# Editing a minibinder against an ArsR family regulator

The target is an ArsR family transcriptional regulator from Tissierellia.

Target sequence: MIDIFKALGDENRMRLVNLLIHAELCVCEIEVMLDLNQSNISRHLKKLKDAGIISSSKDAQWIHYKISDKFINENGLLYNYLELEMQKDKILQGDLNRYMKYKNSNLNCQYIREDKDMVLEMIR

Starting binder sequence: MEAFNKLTPMQQFRVLMIYAAYAEAKEEGASEEAINSIKQDFDELRKDMGLSEEEMKKVLEELENQ

Every structure and outcome here is computed rather than measured, with each effect judged by comparing predicted interfaces.

## Design 1: P9I

Is the P9I variant predicted to bind better or worse than the starting binder?

Prediction: Far worse; binding drops sharply. The binder's Pro9, in helix 2, has no steady contact with the target, yet with isoleucine there the binder cannot be placed reliably. The contacts don't explain this. The starting binder remains the working design.

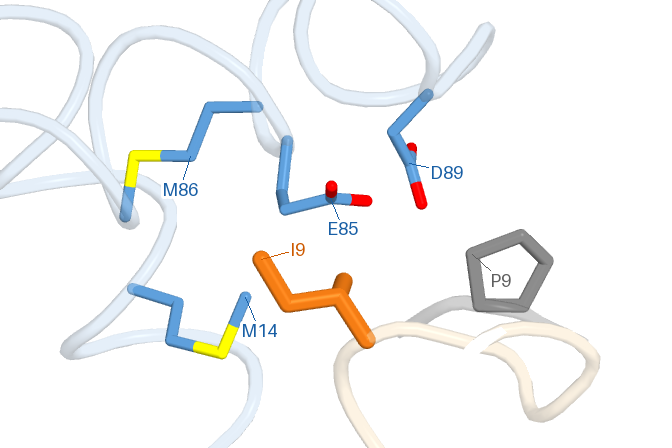
P9I with target Met14, Glu85, Met86 and Asp89, showing the old side chain in gray, the new in orange and target residues in blue. Each close-up shows one of several predicted models, with close polar atoms joined by dashes; the text follows the consensus of the predictions, so the two can differ.

## Design 2: R14V

Is R14V an upgrade in predicted binding?

Prediction: No, it's a large downgrade. Arg14, in binder helix 2, hydrogen bonds to the backbone of target Gly9 and lies against Gly9, Asp10 and Glu11. With valine, no convincing complex emerges, probably because a short, nonpolar side chain can neither make that bond nor complement the acidic patch. Arg14 stays.

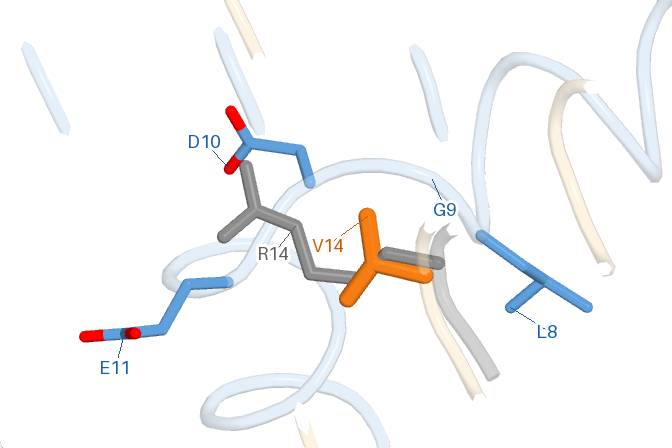
R14V, laid onto the earlier design's pose, with target Gly9, Asp10 and Glu11.

## Design 3: A20T

Does A20T improve the modelled affinity?

Prediction: No, affinity drops steeply. Ala20, in binder helix 2, rests against target Phe5, and threonine leaves the binder's position uncertain. Its branched, polar side chain may fit poorly so close to the aromatic ring. The edit is dropped.

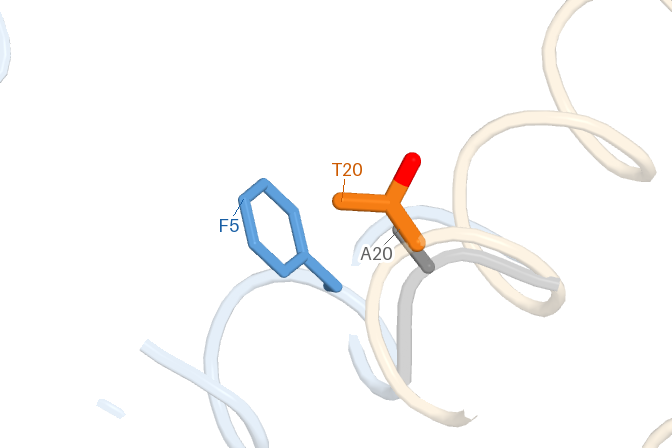
A20T with target Phe5.

## Design 4: E24L

Gain, loss or no change from E24L?

Prediction: A large gain. Glu24, in binder helix 2, touches target Met1 and Ile2, and leucine touches the same pair. Both partners are hydrophobic, so the benefit likely comes from covering them with a nonpolar side chain in place of a charged one. E24L joins the working design.

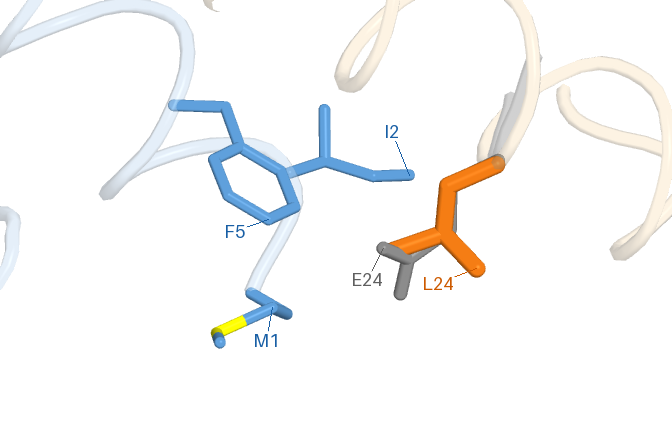
E24L with target Met1, Ile2 and Phe5.

## Design 5: A25M

Is the A25M variant expected to bind worse than the working design?

Prediction: Yes, much worse. Ala25, in binder helix 2, only grazes target Ile2. Methionine makes fuller contact, and binder Leu24 also reaches target Phe5. These added contacts don't account for the loss, and alanine stays.

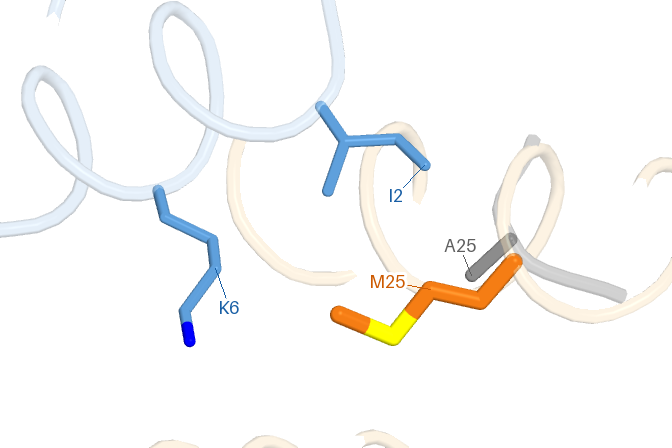
A25M with target Ile2 and Lys6.

## Design 6: I38K

Would I38K make predicted binding worse or better?

Prediction: Far worse. Ile38, in binder helix 3, lies against target Lys6. The lysine variant has no dependable bound arrangement, plausibly because it brings two positive charges together. Ile38 is kept.

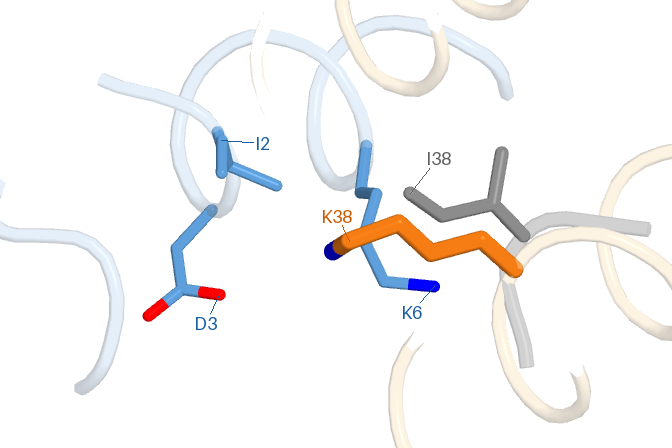
I38K, laid onto the earlier design's pose, with target Ile2, Asp3 and Lys6.

## Design 7: A34L

Is the A34L variant predicted to bind better or worse than the working design?

Prediction: Better; binding improves. Ala34, in binder helix 3, makes no consistent contact, whereas leucine reaches target Ile2 and Lys6. The longer side chain seems to bridge a gap to the isoleucine and the lysine's hydrocarbon stem. A34L is carried forward.

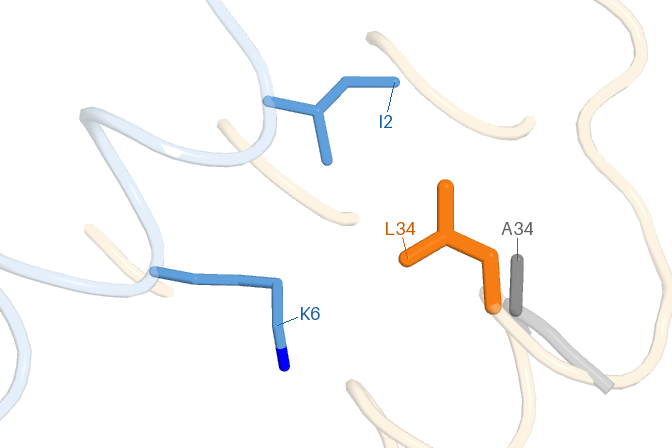
A34L with target Ile2 and Lys6.

## Design 8: A25L

Is A25L an upgrade in modelled binding?

Prediction: No, it's a severe downgrade. Binder Ala25 just brushes target Ile2, and with leucine the whole complex becomes uncertain. Leucine suits that neighbour chemically, so its bulk may be the trouble. The edit is discarded.

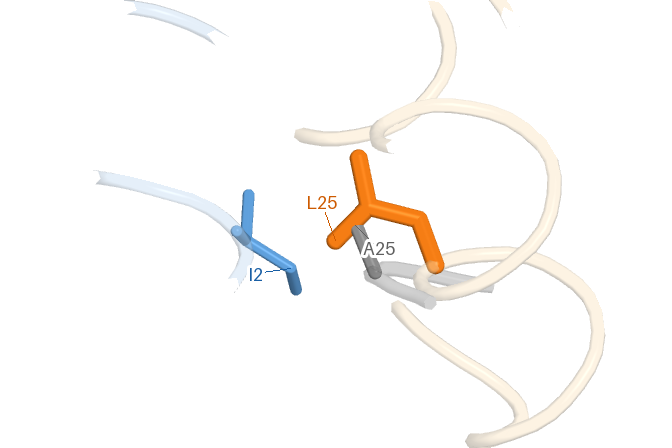
A25L with target Ile2.

## Design 9: A25Q

Does A25Q improve the expected affinity?

Prediction: No, affinity falls a long way. Glutamine, like alanine, hardly meets target Ile2, but other contacts shift. Target Phe5 loses binder Ala21 and gains Leu24, binder Ile18 reaches target Lys6, and binder Asp48 approaches the similarly charged target Asp10. All three larger residues fare badly, suggesting that this position needs to be small. Ala25 stays.

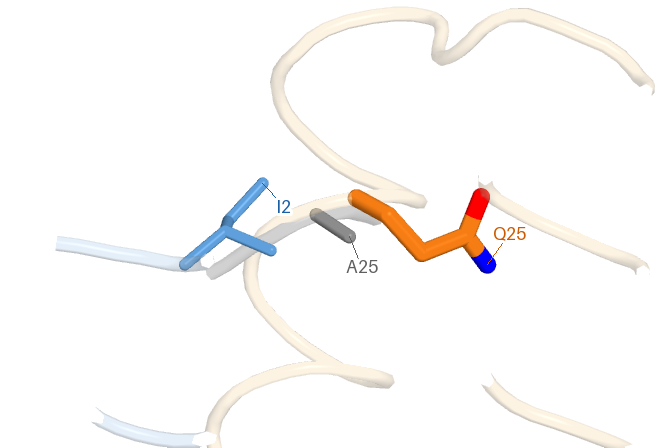
A25Q with target Ile2.

## Design 10: F13L

Gain, loss or no change from F13L?

Prediction: A large gain. Phe13, in binder helix 2, contacts target Met14, Tyr81 and Leu82. Leucine keeps the first two and trades Leu82 for Glu85 and Met86. Binder Pro9 now meets target Lys88 and Asp89, and binder Met10 meets target Glu11. A smaller side chain that is still hydrophobic may let this end of the helix settle closer. F13L enters the working design.

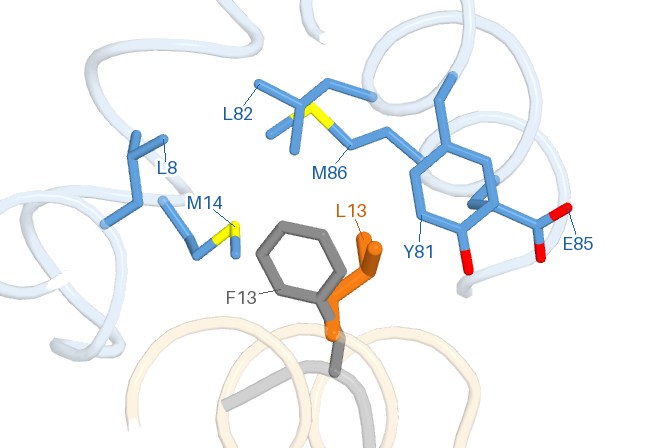
F13L with target Met14, Tyr81, Leu82, Glu85 and Met86.

## Design 11: M17A

Is the M17A variant expected to bind worse than the working design?

Prediction: No, it is about equivalent. Met17, in binder helix 2, touches target Phe5, Leu8 and Leu78. Alanine retains only Leu8, while binder Leu24 picks up Phe5, perhaps offsetting the loss. The working design keeps methionine.

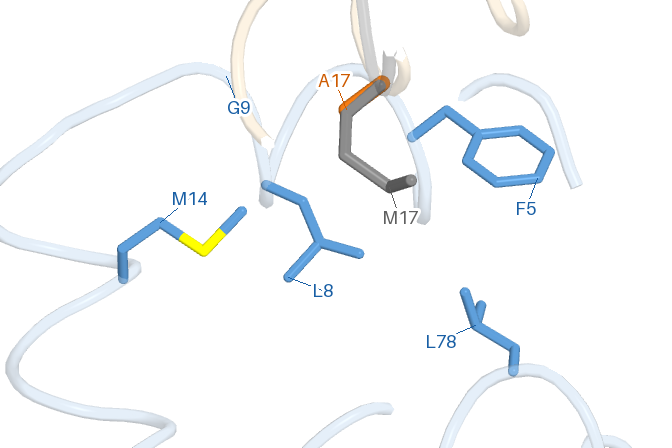
M17A with target Phe5, Leu8 and Leu78.

## Design 12: P9I

Would P9I make the current working design's predicted binding worse or better?

Prediction: Neither better nor worse. Isoleucine preserves proline's contacts with target Lys88 and Asp89 and adds Glu85, while binder Met10 loses its packing against target Asp89 and Ile91. The same edit is very costly in the starting binder, so its effect depends on the surrounding sequence. Pro9 remains.

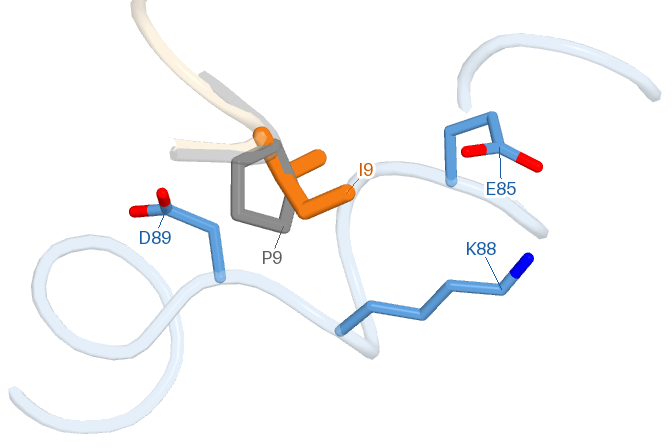
P9I with target Glu85, Lys88 and Asp89.

## Design 13: M10L

Is the M10L variant predicted to bind better or worse than the working design?

Prediction: Neither, it's about the same. At this spot in binder helix 2, both residues contact target Glu11, Met14, Asp89, Ile91 and Leu92, with a backbone hydrogen bond to Asp89. Two similarly sized hydrophobic side chains appear interchangeable here. Met10 is retained.

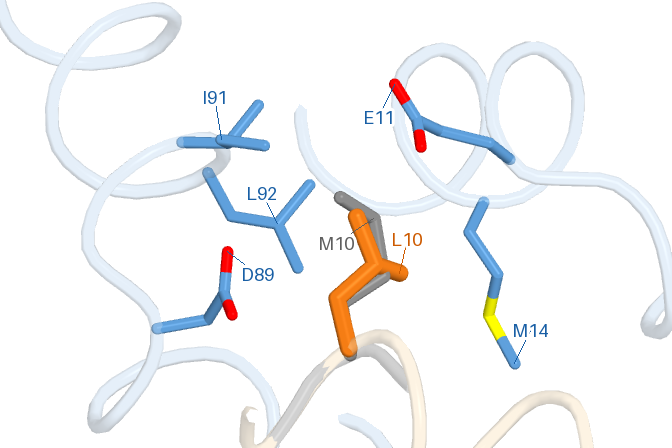
M10L with target Glu11, Met14, Asp89, Ile91 and Leu92.

## Design 14: L13N

Is L13N an upgrade in computed binding?

Prediction: No, it's a downgrade. Asparagine still touches target Met14 and forms a hydrogen bond to Tyr81, but gives up Glu85 and Met86. Binder Met10 loses packing against target Asp89 and Ile91, and binder Arg14 loses its salt bridge to target Glu11. Although binder Met17 and Leu24 gain contacts, a polar side chain seems a poor substitute for leucine on this largely hydrophobic patch. Leu13 stays.

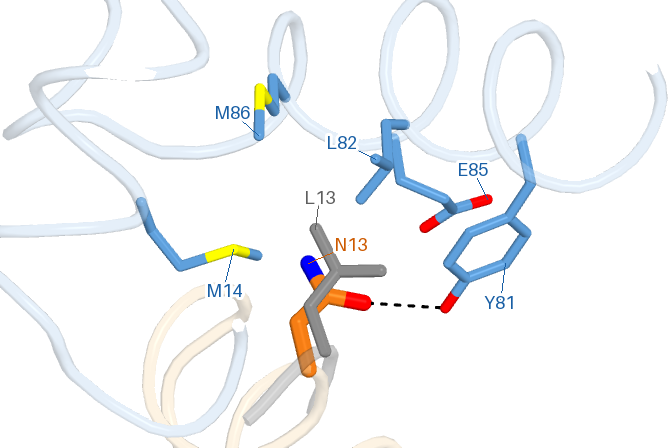
L13N with target Met14, Tyr81, Glu85 and Met86.

## Design 15: I38Y

Does I38Y improve the modelled affinity?

Prediction: No, affinity is roughly steady. Tyrosine maintains the contact with target Lys6, although binder Leu34 loses target Ile2 and Lys6, and binder Ala21 loses target Phe5. Set beside I38K, this suggests that the position tolerates bulk better than positive charge. The edit is not adopted.

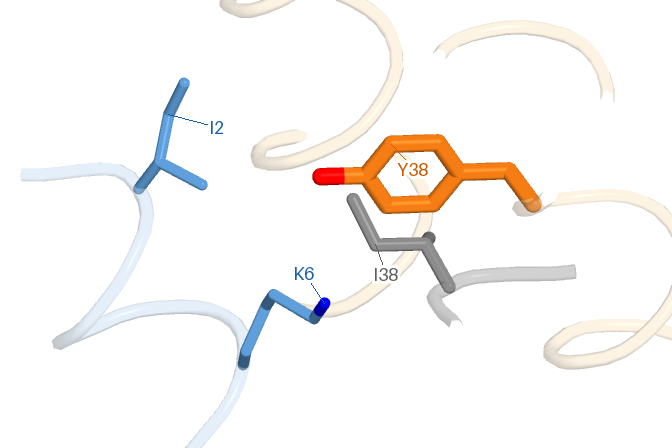
I38Y with target Ile2 and Lys6.

## Design 16: D41I

Gain, loss or no change from D41I?

Prediction: A large loss. Asp41, in binder helix 3, forms a salt bridge with target Lys6. Isoleucine cannot pair with that charge, which is probably why the variant finds no reliable place on the target. Asp41 is kept.

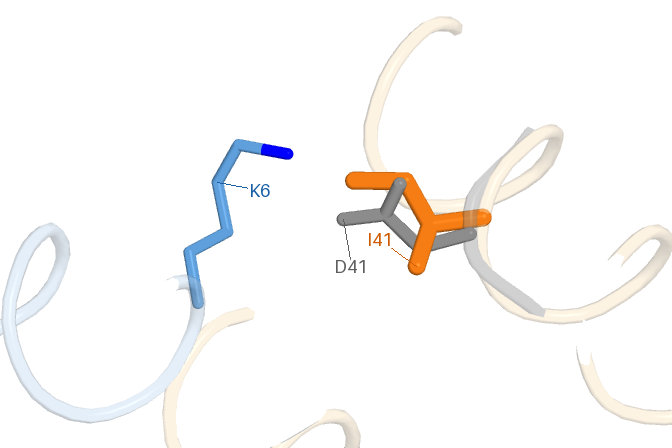
D41I, laid onto the earlier design's pose, with target Lys6.

## Design 17: E53K

Is the E53K variant expected to bind worse than the working design?

Prediction: No, it is about equivalent. Neither glutamate nor lysine makes steady contact from this position in binder helix 4, so the charge reversal presumably happens too far from the target to matter. Glu53 remains.

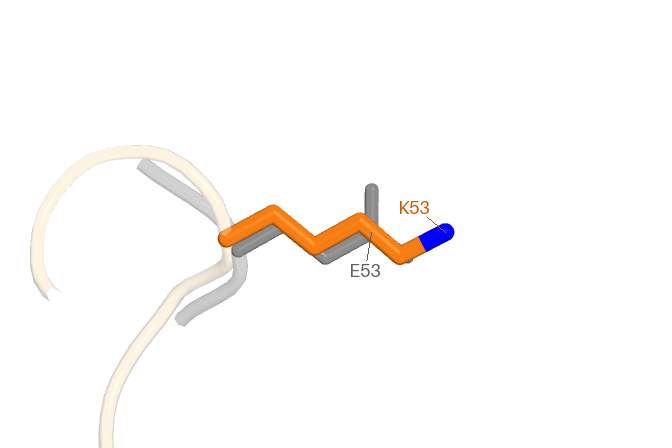
E53K, with no target residue close enough to draw.

## The final design: F13L, E24L and A34L

The best overall is design 10, which carries these three edits and is predicted to bind far better than the starting binder, with a confidently modelled interface.

Final sequence: MEAFNKLTPMQQLRVLMIYAAYALAKEEGASEELINSIKQDFDELRKDMGLSEEEMKKVLEELENQ

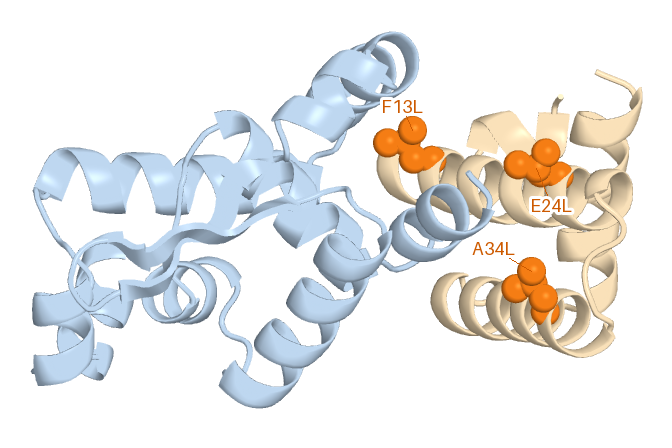
The final complex, with the target in pale blue, the binder in pale orange and the side chains from F13L, E24L and A34L as orange spheres.

## What this target wants from a binder

The predictions favor medium-sized hydrophobic side chains at three binder positions. Leu13 suits the patch around target Met14, Tyr81 and Met86 better than phenylalanine or asparagine does, Leu24 covers target Met1 and Ile2, and Leu34 reaches target Ile2 and Lys6. Binder position 10 takes methionine or leucine equally well, and position 17 tolerates alanine.

They also favor two charged anchors on the binder: Arg14 against the target's Gly9 backbone and Glu11, and Asp41 against target Lys6. That lysine also hydrogen bonds to binder Ser37 and accepts isoleucine or tyrosine at binder position 38.

The changes to avoid in the binder, by these predictions, are making either anchor nonpolar, putting a positive charge at position 38, and enlarging Ala20 or Ala25, which sit by target Phe5 and Ile2. Proline is the safer choice at binder position 9, where isoleucine is tolerated only in the improved design.